Changing a nanobody against a bacterial DDE-type recombinase

The target is a bacterial protein of the DDE-type integrase/transposase/recombinase family, possibly just one domain of it. The site is made mostly of beta strands, and the binder is a 112-residue nanobody.

Target sequence: QNLLNQKFNPDKPNQVWSTDFTYISIGYKKYVYLCAILDLYSRKCIAWKLSHHMDAKLACDTLELALNKRKIEETLLFHSDQGSQFKARELRKIIDDNTIMHSFSKPGYPYE

Starting nanobody: EVQLVESGGGLVQAGGSLRLSCVASGIGYNGDFMAWYRQPPGNERDWVATIIVDILLYADSVKGRFTVSRDNAKNTLYLQMNSLEPEDTATYYCWDILLNIWGQGTLVTVSS

The two are predicted to dock like this:
């Protein structure tokens, strides 16, 4: 379980964002990776990006898109799994520069 | 909670047409990241089509015959199936990619 040990039930926008990578079919045995960021208040997708690479750049670019679309006026919790793309130095810099709290799911339990 | 319900399946002769619907209910649905899959009797689910915002992708076997569309006012995703062949016989499912929610499916049977 994560350090919060609770369900994410925010009561207004821009309190908790969740991110994940998935791959999507774009043809016969052809896939791309999708990084998406959801606002857990509305479950609306704030930002998304596709790439042939599941890497930190994809995560960083997607987070920057989300930050350009939303004005964050209070502490924001950004939730991800413990994938290497979410632990990268370049992503951490964006998180620190924007005063975001990074929450991670427990290893092997991606939804906790 | 978001739920997806497919409808519009039935028995149709080869060469005919059907329009499938996938109606979403629940708070927070936006429908930007959706897919259609089908499961032929005794086989695994096969990818049919994907919609990512403005991007529409189709499996080679259905290109030119099937069209995905949506009606945002009704939270409904459509699959228009023309020039149906017996090989199109399957249970058709819609999938919300970001929420990872599947409908229960609707059966399409194409007779020769």
């Amino acid at each position: 379980q994560n350090l919060l040990n609770q369900k994410f039930n925010p009561d207004k926008p821009n309190q908790v964002w969740s991110t994940d990578f998935t791959y999507i079919s774009i043809g016969y045995k052809k896939y791309v990776y999708l990084c998406a960021i959801l606002d857990l208040y509305s479950r609306k997708c704030i930002a998304w990006k596709l790439s042939h690479h599941m890497d930190a750049k994809l995560a960083c670019d997607t987070l920057e898109l989300a930050l350009n679309k939303r004005k964050i006026e209070e502490t924001l919790l950004f939730h991800s799994d413990q994938g290497s793309q979410f632990k990268a130095r370049e992503l951490r810099k964006i998180i620190d520069d924007n005063t975001i709290m990074h929450s991670f799911s427990k290893p092997g339990y991606p939804y906790e | 909670e978001v739920q997806l319900v497919e409808s519009g399946g039935g028995l149709v002769q080869a060469g005919g047409s059907l329009r499938l619907s996938c109606v979403a209910s629940g708070i927070g649905y936006n429908g930007d990241f959706m897919a259609w899959y089908r499961q032929p009797p005794g086989n695994e689910r096969d990818w049919v089509a994907t919609i990512i915002v403005d991007i529409l992708l189709y499996a080679d076997s259905v290109k030119g015959r099937f069209t995905v569309s949506r009606d945002n006012a009704k939270n409904t995703l459509y699959l228009q199936m023309n020039s149906l062949e017996p090989e199109d016989t399957a249970t058709y499912y819609c999938w919300d990619i970001l929420l990872n929610i599947w409908g229960q499916g609707t059966l399409v049977t194409v007779s020769s």

Residues are numbered sequentially along each chain, not by an antibody scheme. Every structure here is a prediction, and every effect comes from comparing modelled interfaces, with nothing measured. Each mutant is built on and compared with the best design so far, the reference.

At the start, the nanobody's CDR1 reaches the target around W48, CDR2 lies over target I24, I26, W48 and L50, and CDR3 meets target T22, I24 and C45. Framework W47 covers target S25 through G27.

The first mutant combines F33->T in CDR1 with V53->L in CDR2. F33 rests against target L34, C45 and W48, and V53 also touches W48. Computed against the reference, the pair is strongly negative for binding and is dropped. No reliable pose emerges. Threonine probably covers too little of this nonpolar patch, though leucine may share the blame.

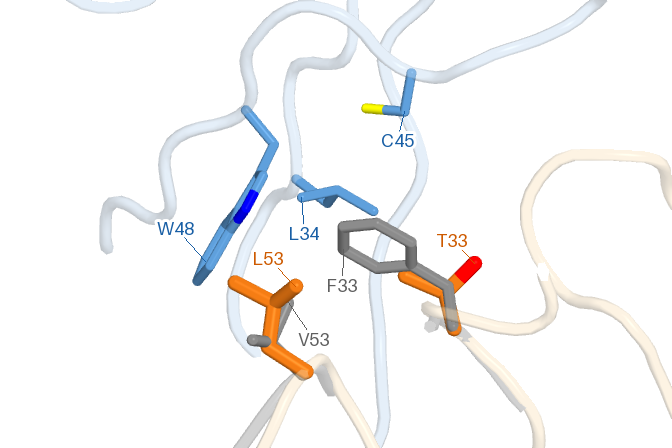
F33->T and V53->L laid onto the earlier design's pose near target L34, C45 and W48, with old side chains gray, new ones orange and target residues blue. In every panel, a dashed line is a polar contact in that particular model; the text counts only contacts that most of the models share.

N30->I changes a CDR1 asparagine that grazes target K44 and C45. On this target it is a probable wash, and N30 stays. Isoleucine leans on K44, but contact with a flexible lysine may be worth little.

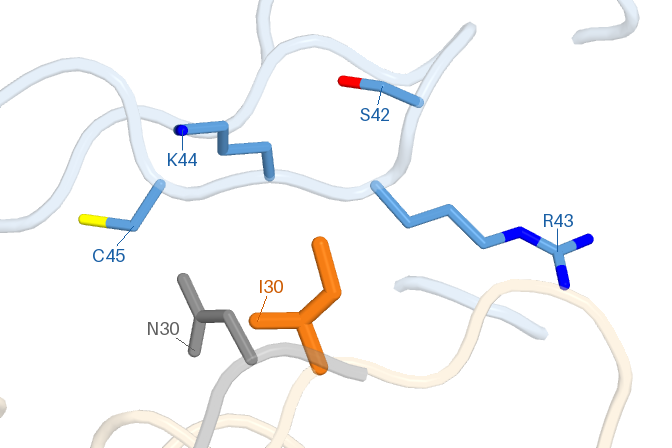
N30->I beside target S42, R43, K44 and C45.

L57->F replaces a CDR2 leucine lying against target I26. The predicted outcome is a gain, and this becomes the reference. The ring keeps the I26 contact, while binder T50 gains a hydrogen bond to the backbone of target S25 and binder W95 reaches target T22. The broader side chain likely covers I26 better and helps seat its neighbours.

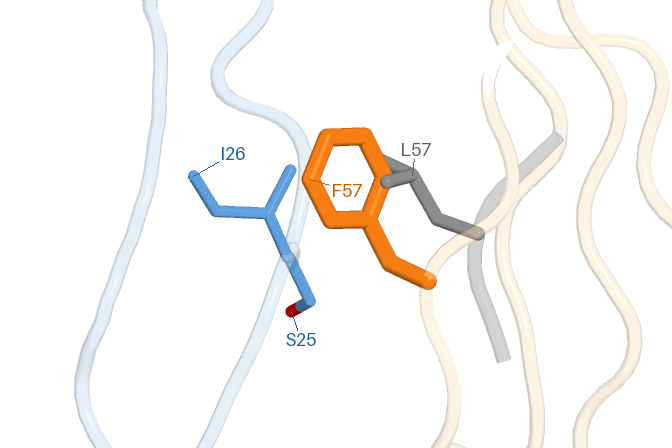
L57->F with target S25 and I26.

F57->V puts a small branched residue in place of that ring on I26. Grafting it onto the reference loosens the modelled grip, so F57 stays. Valine still touches I26, but binder W95 leaves target T22. Nonpolar area seems to count here.

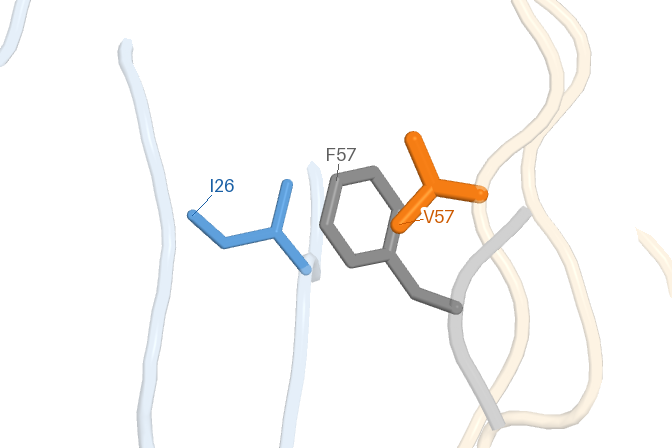
F57->V next to target I26.

Next come G28->D and F33->H, both in CDR1. G28 has no consistent partner, while F33 sits on target L34 and W48. The pair computes as negative for binding and is set aside. Aspartate reaches target K44 and histidine keeps the ring's partners, but binder T50 loses its packing on target I24. A polar ring may suit this greasy patch poorly, although the two effects cannot be separated.

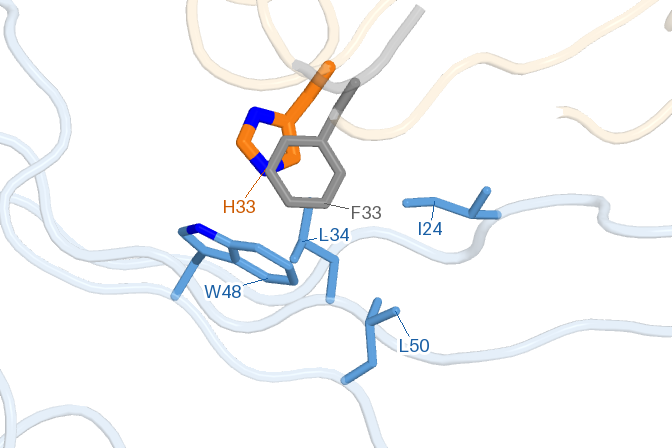
F33->H among target I24, L34, W48 and L50.

F33->Y is paired with L98->F, changing the ring on target L34 and W48 and the CDR3 leucine on target C45. A severe impairment is probable, and neither is kept. The model cannot place this mutant with confidence. Both mutations add bulk, so crowding at either position is plausible.

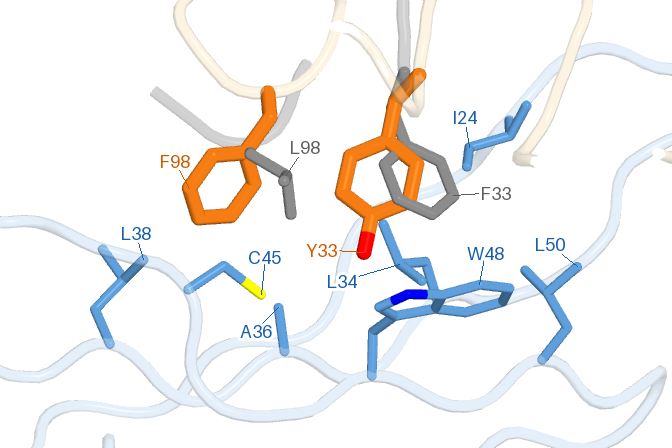
F33->Y and L98->F with target L34, A36, L38, C45 and W48.

G28->A adds a methyl group to the glycine that has no steady contact. Relative to the reference, the predicted result is a wash, so glycine remains. Alanine only brushes target S42.

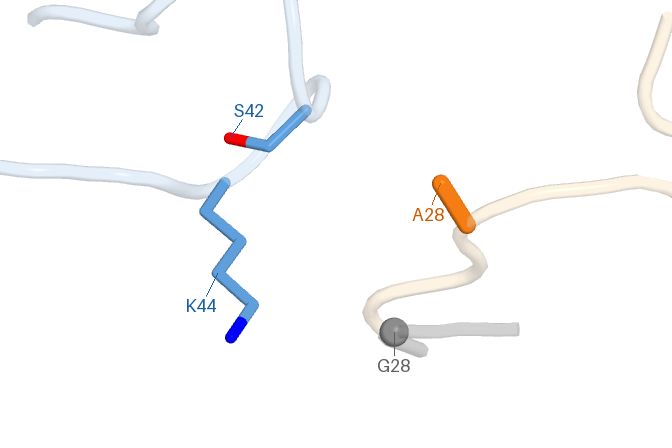
G28->A near target S42 and K44.

G28->Y puts a large aromatic residue in place of the same glycine. The modelled grip is essentially unchanged, and the reference stands. Tyrosine does lie against target S42, but this loop position appears to offer room without much reward.

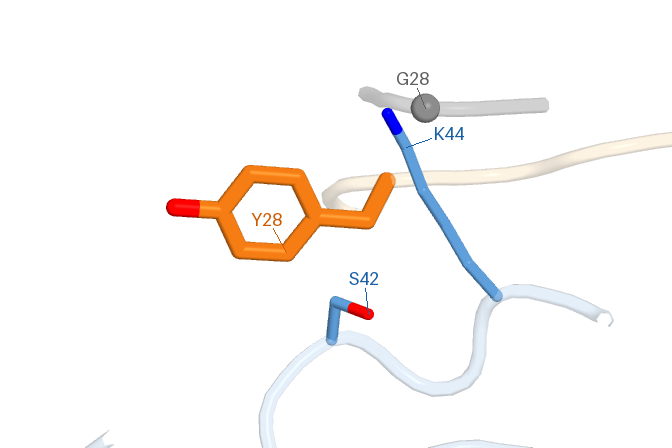
G28->Y near target S42 and K44.

The following mutant has Y29->A in CDR1 and L99->F in CDR3. Y29 makes no lasting contact, and L99 just skims target R43. The computed outcome is positive for binding, and both are carried forward. A29 is also out of contact, whereas F99 packs against target L38 and R43. Binder I27 now meets R43 too, while binder L98 eases off target C45. A ring suits both a leucine and the long side chain of arginine, making F99 the likelier contributor, but an indirect effect of A29 is not excluded.

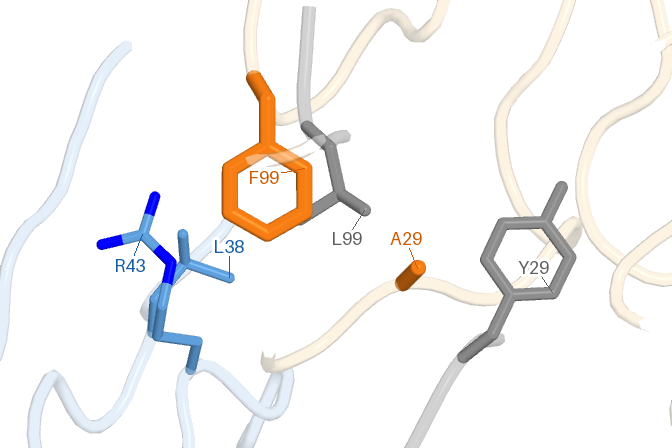
L99->F and Y29->A, with target L38 and R43.

T50->E comes with F99->V. In CDR2, T50 touches target I24 and hydrogen-bonds to the S25 backbone, while F99 lies on target L38 and R43. This is a probable impairment and is not kept. Glutamate preserves threonine's contacts and adds packing on S25, but valine has no steady partner. Binder L98 regains target C45, while binder I52 and W95 lose target L50 and T22, respectively. Valine's short reach could explain the result, as could a charge beside I24.

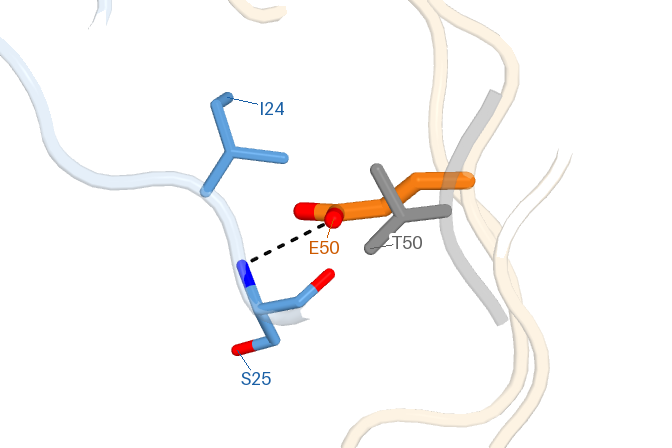
T50->E with target I24 and S25.

G28->E is combined with L98->F. In this reference G28 grazes target S42 and R43, and L98 lightly touches target L34, A36, L38 and C45. The predicted outcome is a large loss, and the reference holds. Glutamate stays peripheral, but F98 presses on target A36, I37 and L38, and binder F99 comes off R43. The new ring may displace its neighbour. Both mutants containing F98 fare badly, though neither tests it alone.

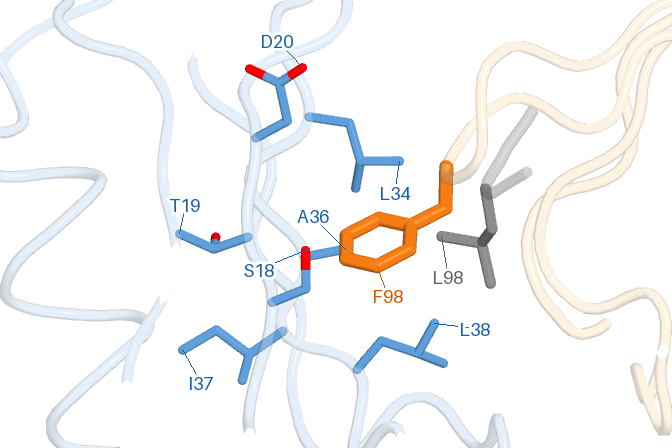
L98->F with target L34, A36, I37 and L38.

G28->P stiffens the backbone where glycine brushes target S42 and R43. It leaves the expected grip about the same, and G28 is retained. Proline settles against target R43 and K44 while binder I27 loses its packing on R43, which looks like an even trade.

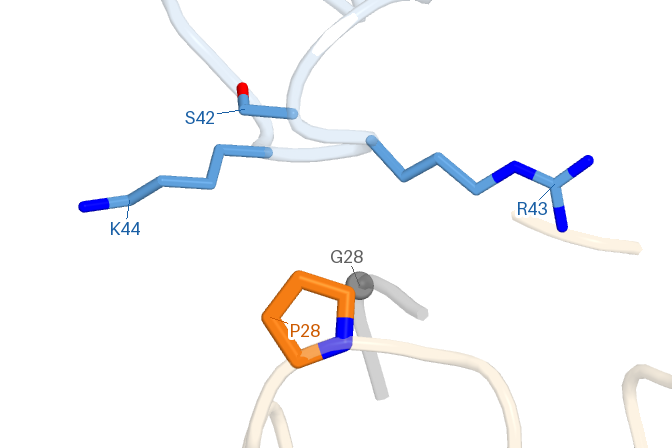
G28->P beside target S42, R43 and K44.

F57->V and F99->E together replace the ring on target I26 and the ring on target L38 and R43. The computation is flat for binding, so both phenylalanines stay. V57 still touches I26, and E99 forms a salt bridge with R43. Binder L98 regains target C45 as binder W95 loses T22. Since V57 alone was unfavourable in an earlier reference, the salt bridge may be compensating.

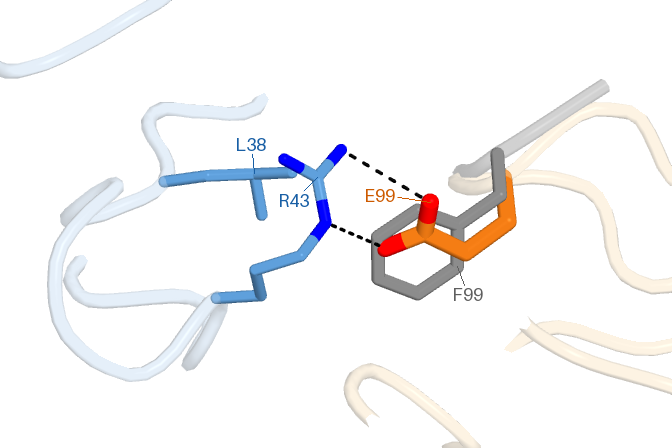
F99->E with target L38 and R43.

F33->Y now appears with T50->S. F33 contacts target L34 and W48, and T50 contacts target I24 and the S25 backbone. The probable effect is a major impairment, and the pair is discarded. No trustworthy pose is found. Tyrosine's hydroxyl may fit badly in the nonpolar patch, consistent with the earlier Y33 mutant, but losing threonine's methyl group could also matter.

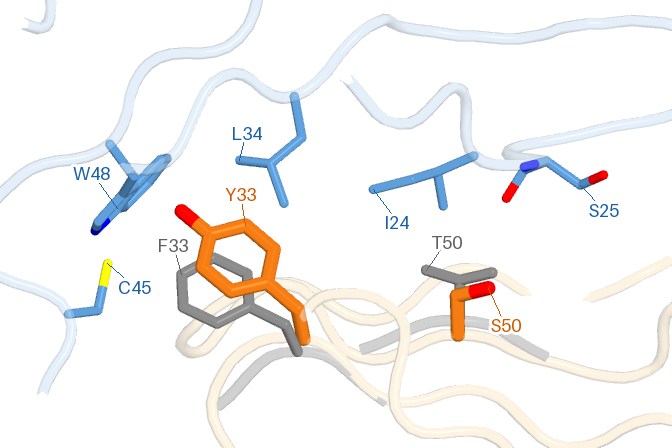
F33->Y and T50->S laid onto the earlier design's pose, with target I24, S25, L34, C45 and W48.

G31->V changes a CDR1 glycine with no regular target contact. The predicted outcome is a gain, making this the new reference. Valine has no steady partner either. Binder L98 returns to target C45, while binder I52 and W95 lose target L50 and T22. These contacts do not explain the gain, though valine might restrict the loop in a useful way.

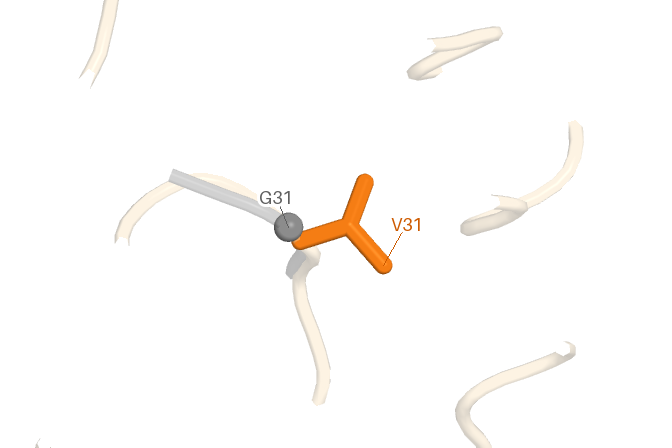
G31->V, with no target residue close enough to be drawn.

I52->Y alters the CDR2 isoleucine that touches target I24 and W48. It sharply loosens the predicted grip, and I52 stays. The mutant has no dependable pose. A long, polar-tipped ring probably cannot fit where the compact isoleucine sits.

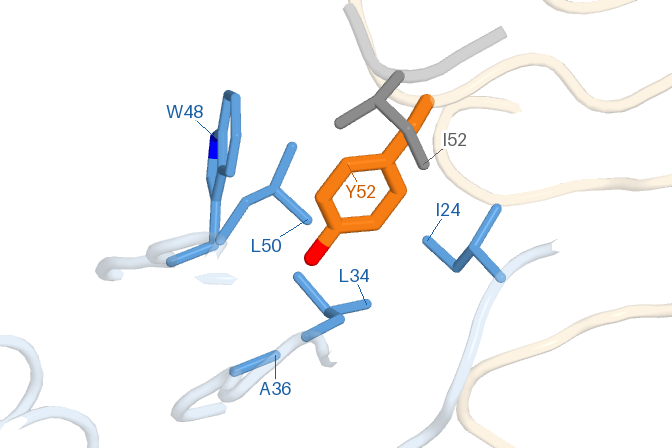
I52->Y among target I24, L34, A36, W48 and L50.

I27->T changes a CDR1 residue that packs against target R43 and hydrogen-bonds to it through its own backbone. The computed outcome is flat, and I27 is kept. Threonine preserves both interactions, and binder W95 touches target T22 again. A backbone bond plausibly tolerates this swap between branched side chains.

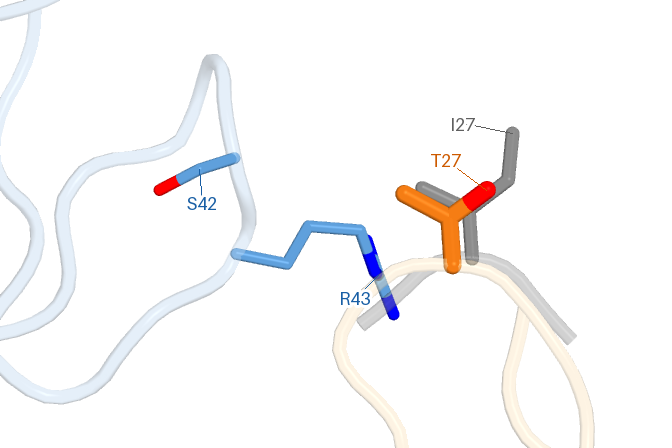
I27->T beside target S42 and R43.

The best design overall carries Y29->A, G31->V, L57->F and L99->F. It is predicted to bind far better than the starting nanobody, and its interface is modelled with confidence.

Final nanobody: EVQLVESGGGLVQAGGSLRLSCVASGIGANVDFMAWYRQPPGNERDWVATIIVDILFYADSVKGRFTVSRDNAKNTLYLQMNSLEPEDTATYYCWDILFNIWGQGTLVTVSS

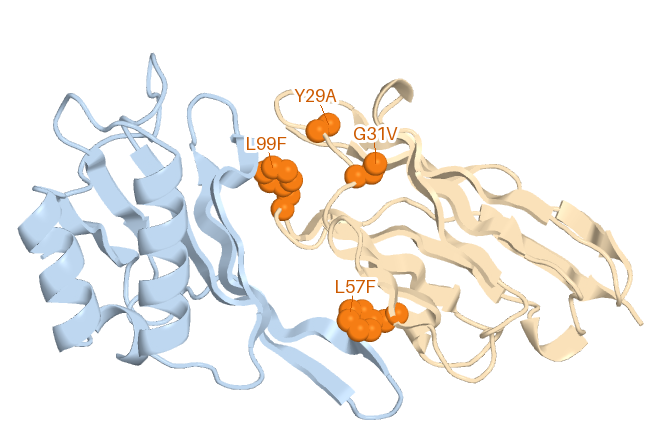
The final complex, with the target pale blue, the binder pale orange and the side chains that differ from the start as orange spheres.

The predictions favor a largely nonpolar, closely fitted binder surface. Binder F33, I52 and V53 gather around target W48, with F33 also covering L34 and C45. Binder W47 lies over target S25 through G27, I97 over T22 and I24, and L98 against C45. At binder position 57, phenylalanine suits target I26 better than leucine or valine. Position 99 seems to need a side chain that engages target R43, either an aromatic ring or possibly a glutamate. The hydrogen bonds from binder T50 to the target S25 backbone and from the binder I27 backbone to target R43 supply the polar contacts.

In CDR1, the models prefer valine to glycine at 31 and are indifferent to the single mutations tried at 27, 28 and 30, so added contact around target S42 and K44 promises little. They argue most clearly against tyrosine at 52. They also discourage replacing F33 or T50, putting phenylalanine at 98 or shortening 99 to valine, though each of those is seen only alongside a second mutation.